The target is a DUF736 family protein from Sphingomonas: MTTIGTFTQTDEDEFVGELQCFTFHRENLRIVSATDRTSDKSPTHLMMYGDSEVAQGWLNHTQDDRPYIGFRIDDPGFVAPIYPGLYARGDGHSFDLNWTRPKKRRED

The starting design is an 83-residue minibinder: SNPDDMSPYDLAFEVMGLISRAFAAMHDKKVKGIPISEDDEDEYDRLYDEAADLLYRFPREVDVAGFKRVFRRLRALIRRLRN

Backbone model:
């Protein structure tokens, strides 16, 4: 499980932060509440880079009723879309975007 | 709840949600210091790859049987991770 981004909650409905990993870095990202939802399948959150929507997020809760946002991020440079999750770090304002690379089938 | 009663669009959406829920369950165990079995990690990796491929091809190529199989296996994995 790898942290590929860090965000700070700046408002009830807004997080600001960055994607950072070894091969890419994108600063000045905003996660905002979606306002034009047409169904319960619509994203609850959008990740914005300037005016560009770069990811869609869905707020959900664990069995213990702890919130997280599941994201779908796709980019022409990706082999396939990725599905990281945004989780509270526990300090009340910091959030980590966590992802895990699937392992290849284990050899026996 | 029953993949046999879902439209292809509903089934694809639910599979995407199950990936996130399985990852959240694994993340929860990691935060609590509860070990995850190697078999469950491998199953997640296999199901992630299968689901991502199915979702990437959807809706141009719809593999309903694949979506149902991944749906059922992800639900079973989530149940194991919750114990």
């Amino acid at each position: 499980m790898t942290t590929i981004g860090t965000f700070t909650q700046t408002d009830e409905d807004e997080f600001v932060g960055e994607l950072q990993c070894f091969t890419f870095h994108r600063e000045n990202l905003r996660i905002v509440s979606a306002t034009d939802r047409t169904s319960d399948k619509s994203p609850t959150h959008l990740m914005m880079y300037g005016d560009s929507e770069v990811a869609q997020g869905w707020l959900n809760h664990t069995q213990d009723d702890r919130p997280y946002i599941g994201f779908r991020i796709d980019d022409p440079g990706f082999v396939a879309p990725i599905y990281p999750g945004l989780y509270a770090r526990g300090d009340g304002h910091s959030f980590d975007l966590n992802w895990t690379r699937p392992k290849k089938r284990r050899e026996d | 709840s029953n993949p046999d009663d879902m439209s292809p669009y509903d089934l694809a959406f639910e599979v995407m949600g199950l990936i996130s829920r399985a990852f959240a369950a694994m993340h929860d165990k990691k935060v609590k210091g509860i070990p995850i079995s190697e078999d469950d990690e491998d199953e997640y990796d296999r199901l992630y790859d299968e689901a991502a491929d199915l979702l990437y091809r959807f809706p141009r190529e719809v593999d309903v049987a694949g979506f149902k199989r991944v749906f059922r296996r992800l639900r079973a994995l989530i149940r194991r991770l919750r114990n």

The binder's first helix lies across the target's strands, meeting W58, Y68 and Y87 and reaching loop residues M1 and K41. Its second helix meets the target's loops around Y83 and P102, and its third touches Q63. All the structures and binding outcomes here come from computation, not measurement.

Does F23->Q + D45->E in the binder weaken or strengthen predicted binding? It strengthens it greatly. F23 packed against the target's M1, Y87 and N98 to T100. Glutamine still rests on M1 and Y87, and adds hydrogen bonds to Y87, T100 and the N98 backbone. Binder E45 gives up the target's P102 but pairs backbone to backbone with K103. Satisfying these polar groups plausibly helps, though neither mutation is tested alone. This mutant becomes the working design.

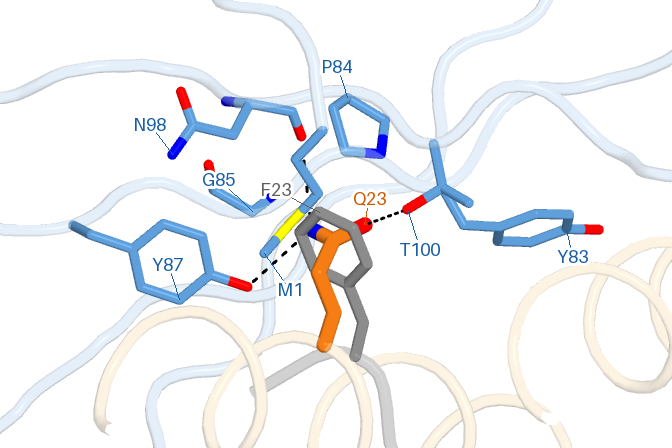
F23->Q beside the target's M1, Y87, N98 and T100, with the old side chain gray, the new one orange and target residues blue. The close-ups each come from a single predicted structure, whose polar contacts are dashed; the text goes by what most predictions agree on, which may be fewer bonds.

If the binder carried Y9->R + E50->D, would its predicted binding get stronger? No, it would weaken. Binder position 9 has no steady contact either way. D50 forms a salt bridge with the target's R105, where E50 only packed, but binder R46 loses its hydrogen bond to the K104 backbone. A new salt bridge does not guarantee a gain.

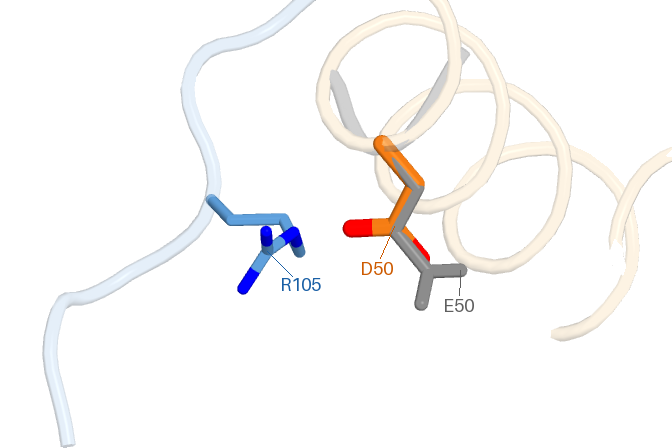
E50->D beside the target's R105, with the old binder laid onto the new pose.

Would Y48->W + E50->Q disrupt binding in the model? Yes, severely, leaving no reliable placement for the binder. Its Y48 packed against the target's Y83, T100 and P102 and hydrogen-bonded to the Y83 backbone. Tryptophan is bulkier and lacks the hydroxyl, so it may not fit, while Q50 removes a negative charge beside the target's R105.

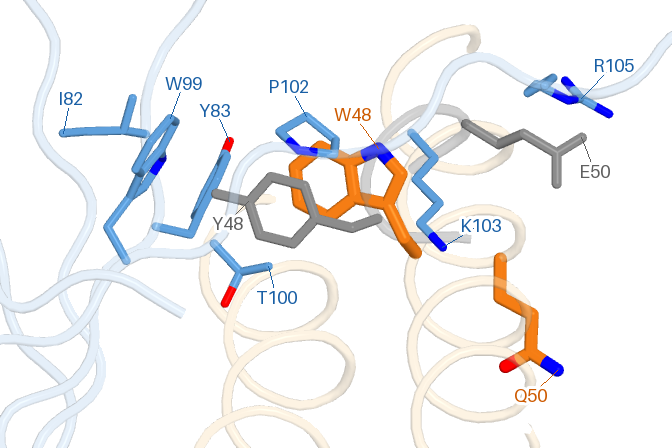
Y48->W + E50->Q, with target residues including Y83, T100, P102 and R105.

Is D10->E + F13->Y + S20->F + Y56->D predicted to enhance affinity, reduce it or leave it alone? To reduce it sharply, with no dependable complex. Binder D10 formed a salt bridge with the target's K41, F13 packed on K41 and W58, S20 grazed the strands, and Y56 covered A80 and P81. Aspartate seems ill suited to that last, nonpolar patch, but any of the four could be responsible.

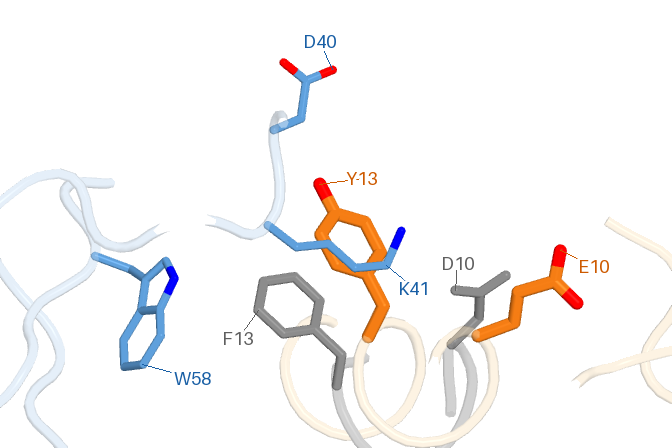
F13->Y and D10->E near the target's D40, K41 and W58, with the mutant laid onto the earlier pose.

Would the D28->E + V31->A + K32->D + E45->D mutant be expected to bind more weakly than the working design, or more strongly? More weakly. Binder E28 keeps the salt bridge to the target's R66 and reaches T62, while A31 just brushes R66. D32 trades a salt bridge with the target's D64 for one with R66, leaving both acids near D64. D45 loses the backbone pairing with target K103, and binder Q23 its bond to T100. These losses may outweigh the gains.

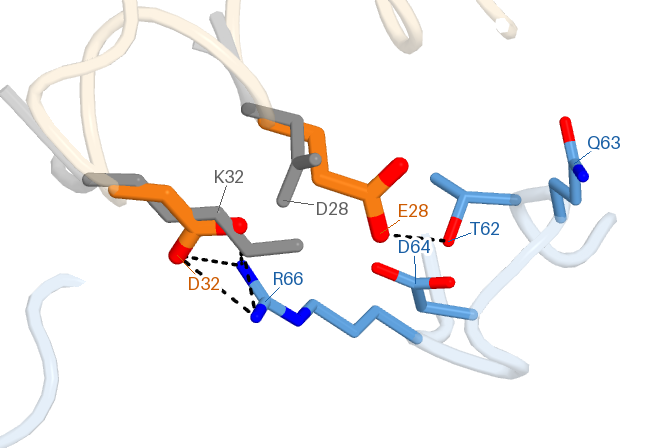
D28->E and K32->D beside the target's T62, D64 and R66.

Does F13->Y alone weaken or strengthen predicted binding? It weakens it drastically, and the model cannot place the binder with confidence. F13 lay against the target's K41 and W58, and tyrosine adds only a hydroxyl. The old contacts do not explain why that costs so much in this sequence.

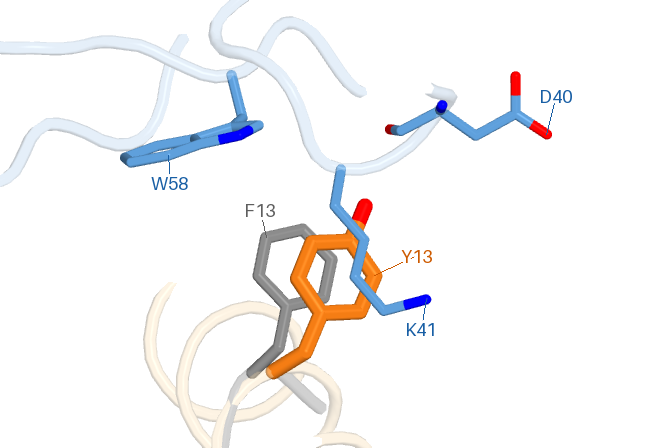
F13->Y near the target's D40, K41 and W58, with the mutant laid onto the earlier pose.

If the binder carried R21->K, would its predicted binding get stronger? Yes, it would. Arginine skimmed the target's N60 and Y68, and lysine skims only Y68. Binder Q23 gains a hydrogen bond to the target's G85 backbone, while binder A24 loses one to Y87. The smaller side chain may let the helix settle differently, though the contacts give no clear reason. K21 joins the working design.

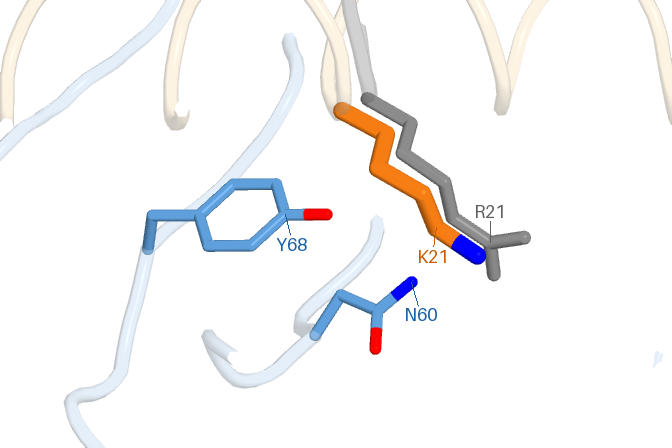
R21->K beside the target's N60 and Y68.

Would M16->V + D42->Q + E45->D + L55->I disrupt modelled binding? Yes, badly, and no trustworthy complex remains. Binder M16 spanned the target's W58 and Y83, and L55 also rested on Y83. Valine and isoleucine branch close to the backbone and may not reproduce that packing. Meanwhile, Q42 cannot keep the salt bridge to the target's K103, and D45 shortens another partner of that lysine.

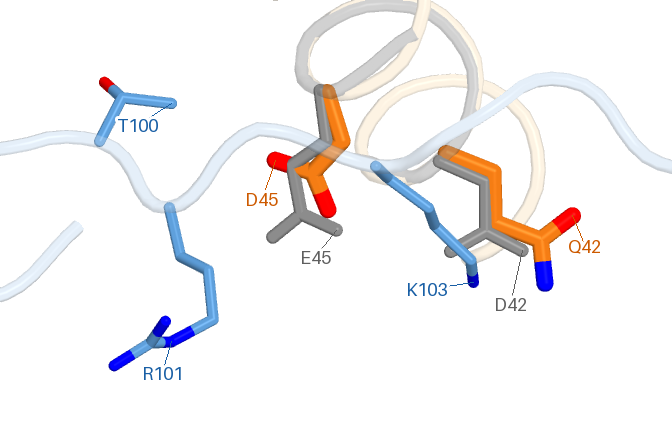
E45->D and D42->Q near the target's T100, R101 and K103, with the mutant laid onto the earlier pose.

How should we class Q23->N + K32->N for predicted affinity? As strongly affinity-reducing, with the binder's position left uncertain. Its Q23 hydrogen-bonded to the target's Y87 and the backbone of Y83 and G85. Asparagine offers the same amide on a shorter arm, perhaps too short. N32 removes a like charge near the target's R66, and its share in the result is unknown.

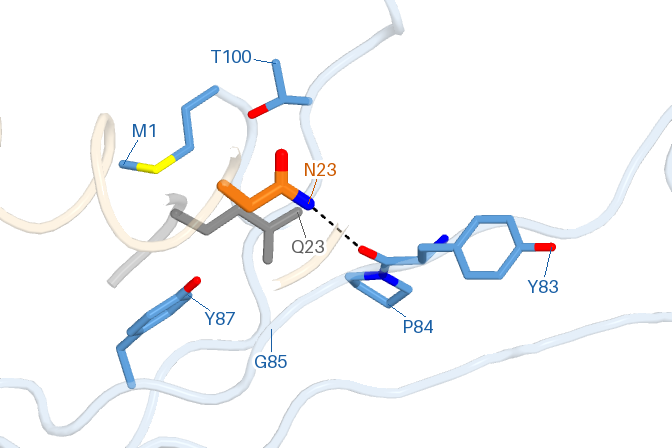
Q23->N among the target's M1, Y83, G85 and Y87.

Would the G17->Q + I19->L mutant be expected to bind more weakly or more strongly than the working design? More strongly. Binder G17 had no steady contact, whereas glutamine packs on the target's W58. L19 rests against the target's Y83, which isoleucine only grazed, and binder A24 regains its bond to Y87. Fuller cover of these rings is a likely reason, and replacing glycine may also steady the helix. Both mutations are carried forward.

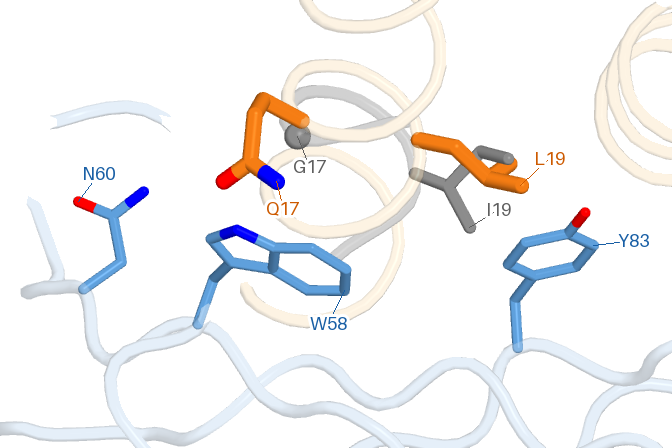
I19->L and G17->Q with the target's W58, N60 and Y83.

Does F13->V + Y48->F weaken or strengthen predicted binding? It weakens it greatly, and no convincing arrangement emerges. Valine removes the binder's ring from the target's K41 and W58. F48 keeps a ring but lacks the hydroxyl that presumably bonded to the target's Y83 backbone. Either loss could matter.

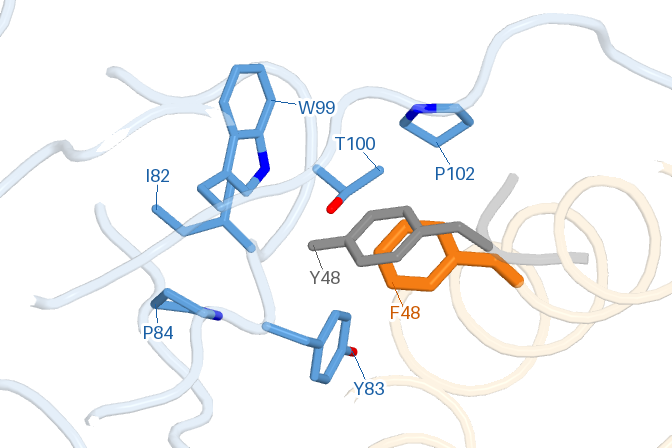
Y48->F among the target's Y83, W99, T100 and P102.

If the binder carried R82->L, would its predicted binding get stronger? No, it would stay about the same. Leucine packs on the target's Q63 as arginine did, suggesting that this contact needs no positive charge. The working design keeps R82.

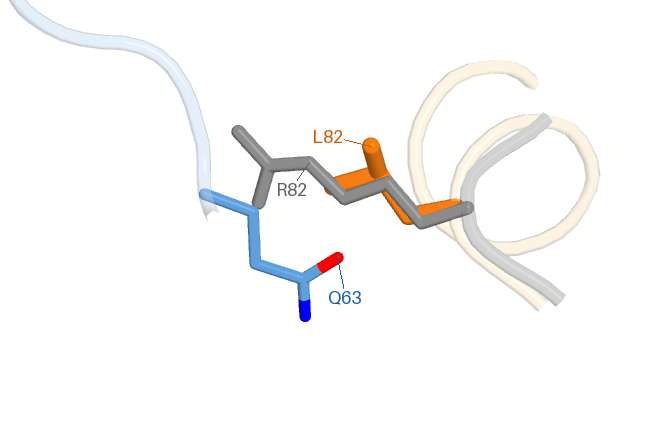
R82->L beside the target's Q63.

Would D10->I + F13->Y + Q23->S + D49->T disrupt binding in the model? Yes, it weakens, though the complex holds together. Binder I10 and T49 lose salt bridges to the target's K41 and K104, respectively. S23 scarcely reaches the target's M1 and Y87 and makes none of glutamine's hydrogen bonds. These polar losses are the likelier cause, since binder Y13 packs on K41 and W58 here, as phenylalanine did.

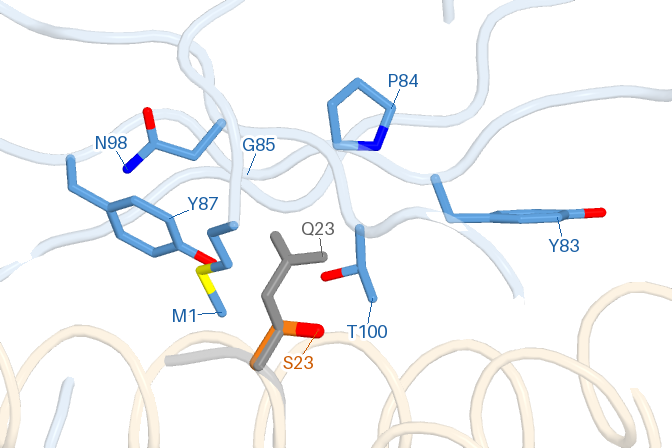
Q23->S among the target's M1, Y83, G85 and Y87.

Is Q23->N + E45->N affinity-enhancing, affinity-reducing or neutral in the prediction? Affinity-reducing. Binder N23 keeps the target's M1 and the bond to the Y83 backbone but loses G85 and Y87, which fits the idea that reach matters. N45 hardly meets the target's K103, and binder D42 loses its salt bridge to that lysine as well.

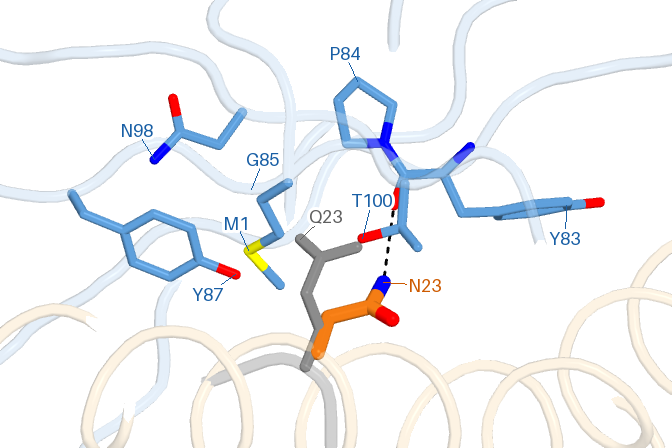
Q23->N with the target's M1, Y83, G85 and Y87.

Would the F13->P + H27->F + D28->L + Y56->L mutant be expected to bind more weakly or more strongly than the working design? Far more weakly, with no credible docking. Proline removes the binder's ring from the target's W58 and probably distorts the helix. L28 cannot form the salt bridge to the target's R66. F27 and L56 alter side chains that packed on the target's Y87 and on A80 and P81, respectively, so blame cannot be divided.

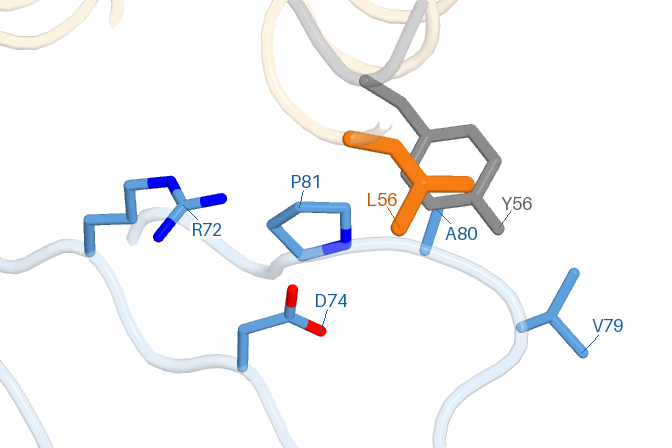
Y56->L near the target's V79, A80 and P81.

Does Q23->Y + A24->Y weaken or strengthen predicted binding? It weakens it profoundly, leaving the bound position unresolved. Binder A24 sat against the target's Y68, its backbone bonded to Y87, next to the hydrogen bonds of binder Q23. Two large rings probably crowd this close approach, besides removing the amide.

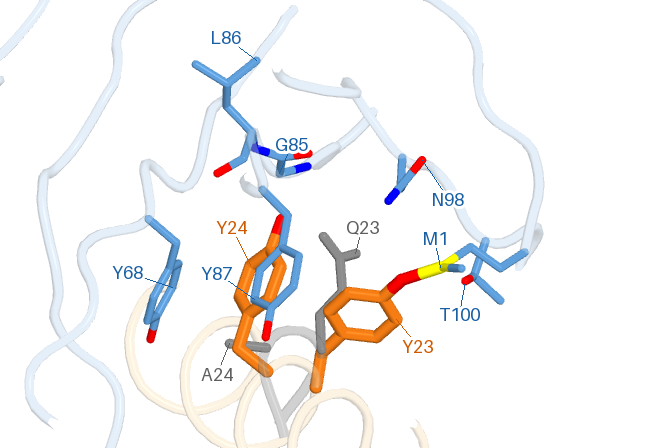
Q23->Y + A24->Y among the target's M1, Y68, Y87 and N98.

If the binder carried F13->Y + S20->F + M26->L + R82->E, would its predicted binding get stronger? Yes, it would. Where binder S20 made only glancing contact, F20 packs on the target's W58, G70, F71 and Y83, plausibly filling the space above the glycine. Y13, L26 and E82 keep their predecessors' contacts, and binder Y48 gains a hydrogen bond to the target's W99. F20 is the most visible change, but it is never tested alone. Both it and Y13 appeared in an earlier mutant that fared much worse, so context evidently matters. All four enter the working design.

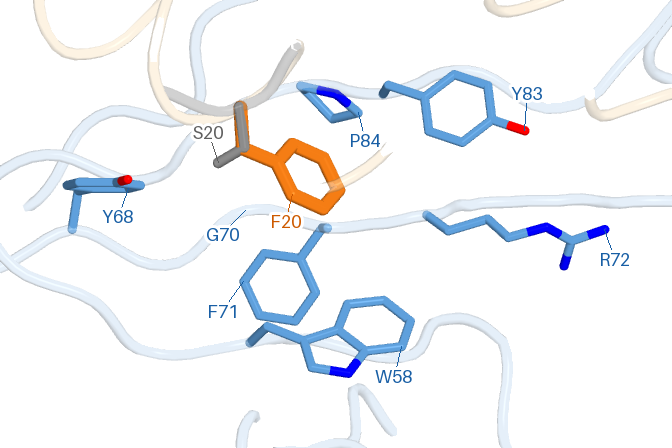
S20->F among the target's W58, G70, F71 and Y83.

Would Y44->F disrupt modelled binding? No, it looks essentially undisturbed. Either ring packs on the target's T100, so the hydroxyl seems dispensable here. Binder Q23 exchanges hydrogen-bond partners, leaving the target's G85 and N98 for Y83 and T100, with no clear net effect. Y44 stays.

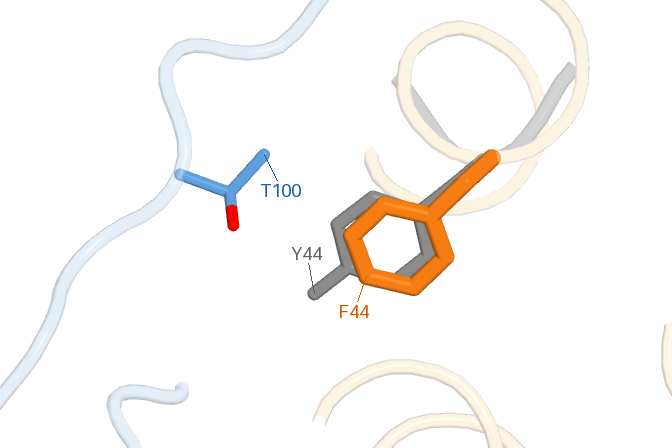
Y44->F beside the target's T100.

The best design overall carries F13->Y + G17->Q + I19->L + S20->F + R21->K + F23->Q + M26->L + D45->E + R82->E. It has a confidently modelled interface and is predicted to bind far better than the start.

Its sequence is: SNPDDMSPYDLAYEVMQLLFKAQAALHDKKVKGIPISEDDEDEYERLYDEAADLLYRFPREVDVAGFKRVFRRLRALIRRLEN

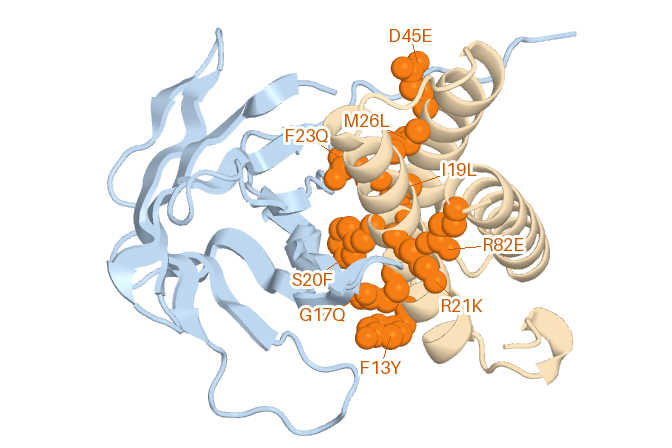
The final complex, with the target pale blue, the binder pale orange and the side chains that differ from the start as orange spheres.

What, then, does this target want from a binder? The predictions favor close packing around its W58 and Y83, supplied by the binder's M16, Q17, L19, F20 and L55. They favor an aromatic ring at binder position 13, with the choice depending on the rest of the sequence, and keeping Y56 over the target's A80 and P81. Binder position 23 suits glutamine, long enough to hydrogen-bond to the target's Y87 and nearby backbone, with a small alanine next to it at 24. Binder position 48 suits tyrosine, which both packs and hydrogen-bonds.

Around this core, the predictions favor binder acids facing the target's basic residues: D10 for K41, D28 for R66, D42 and E45 for K103, D49 for K104, and E50 for R105. Binder position 82 is tolerant, and 44 can spare its hydroxyl. They discourage shorter side chains at binder positions 23 and 45, paired bulky rings at 23 and 24, proline in the first helix, and removing those acids, although most of these warnings rest on mutations made together.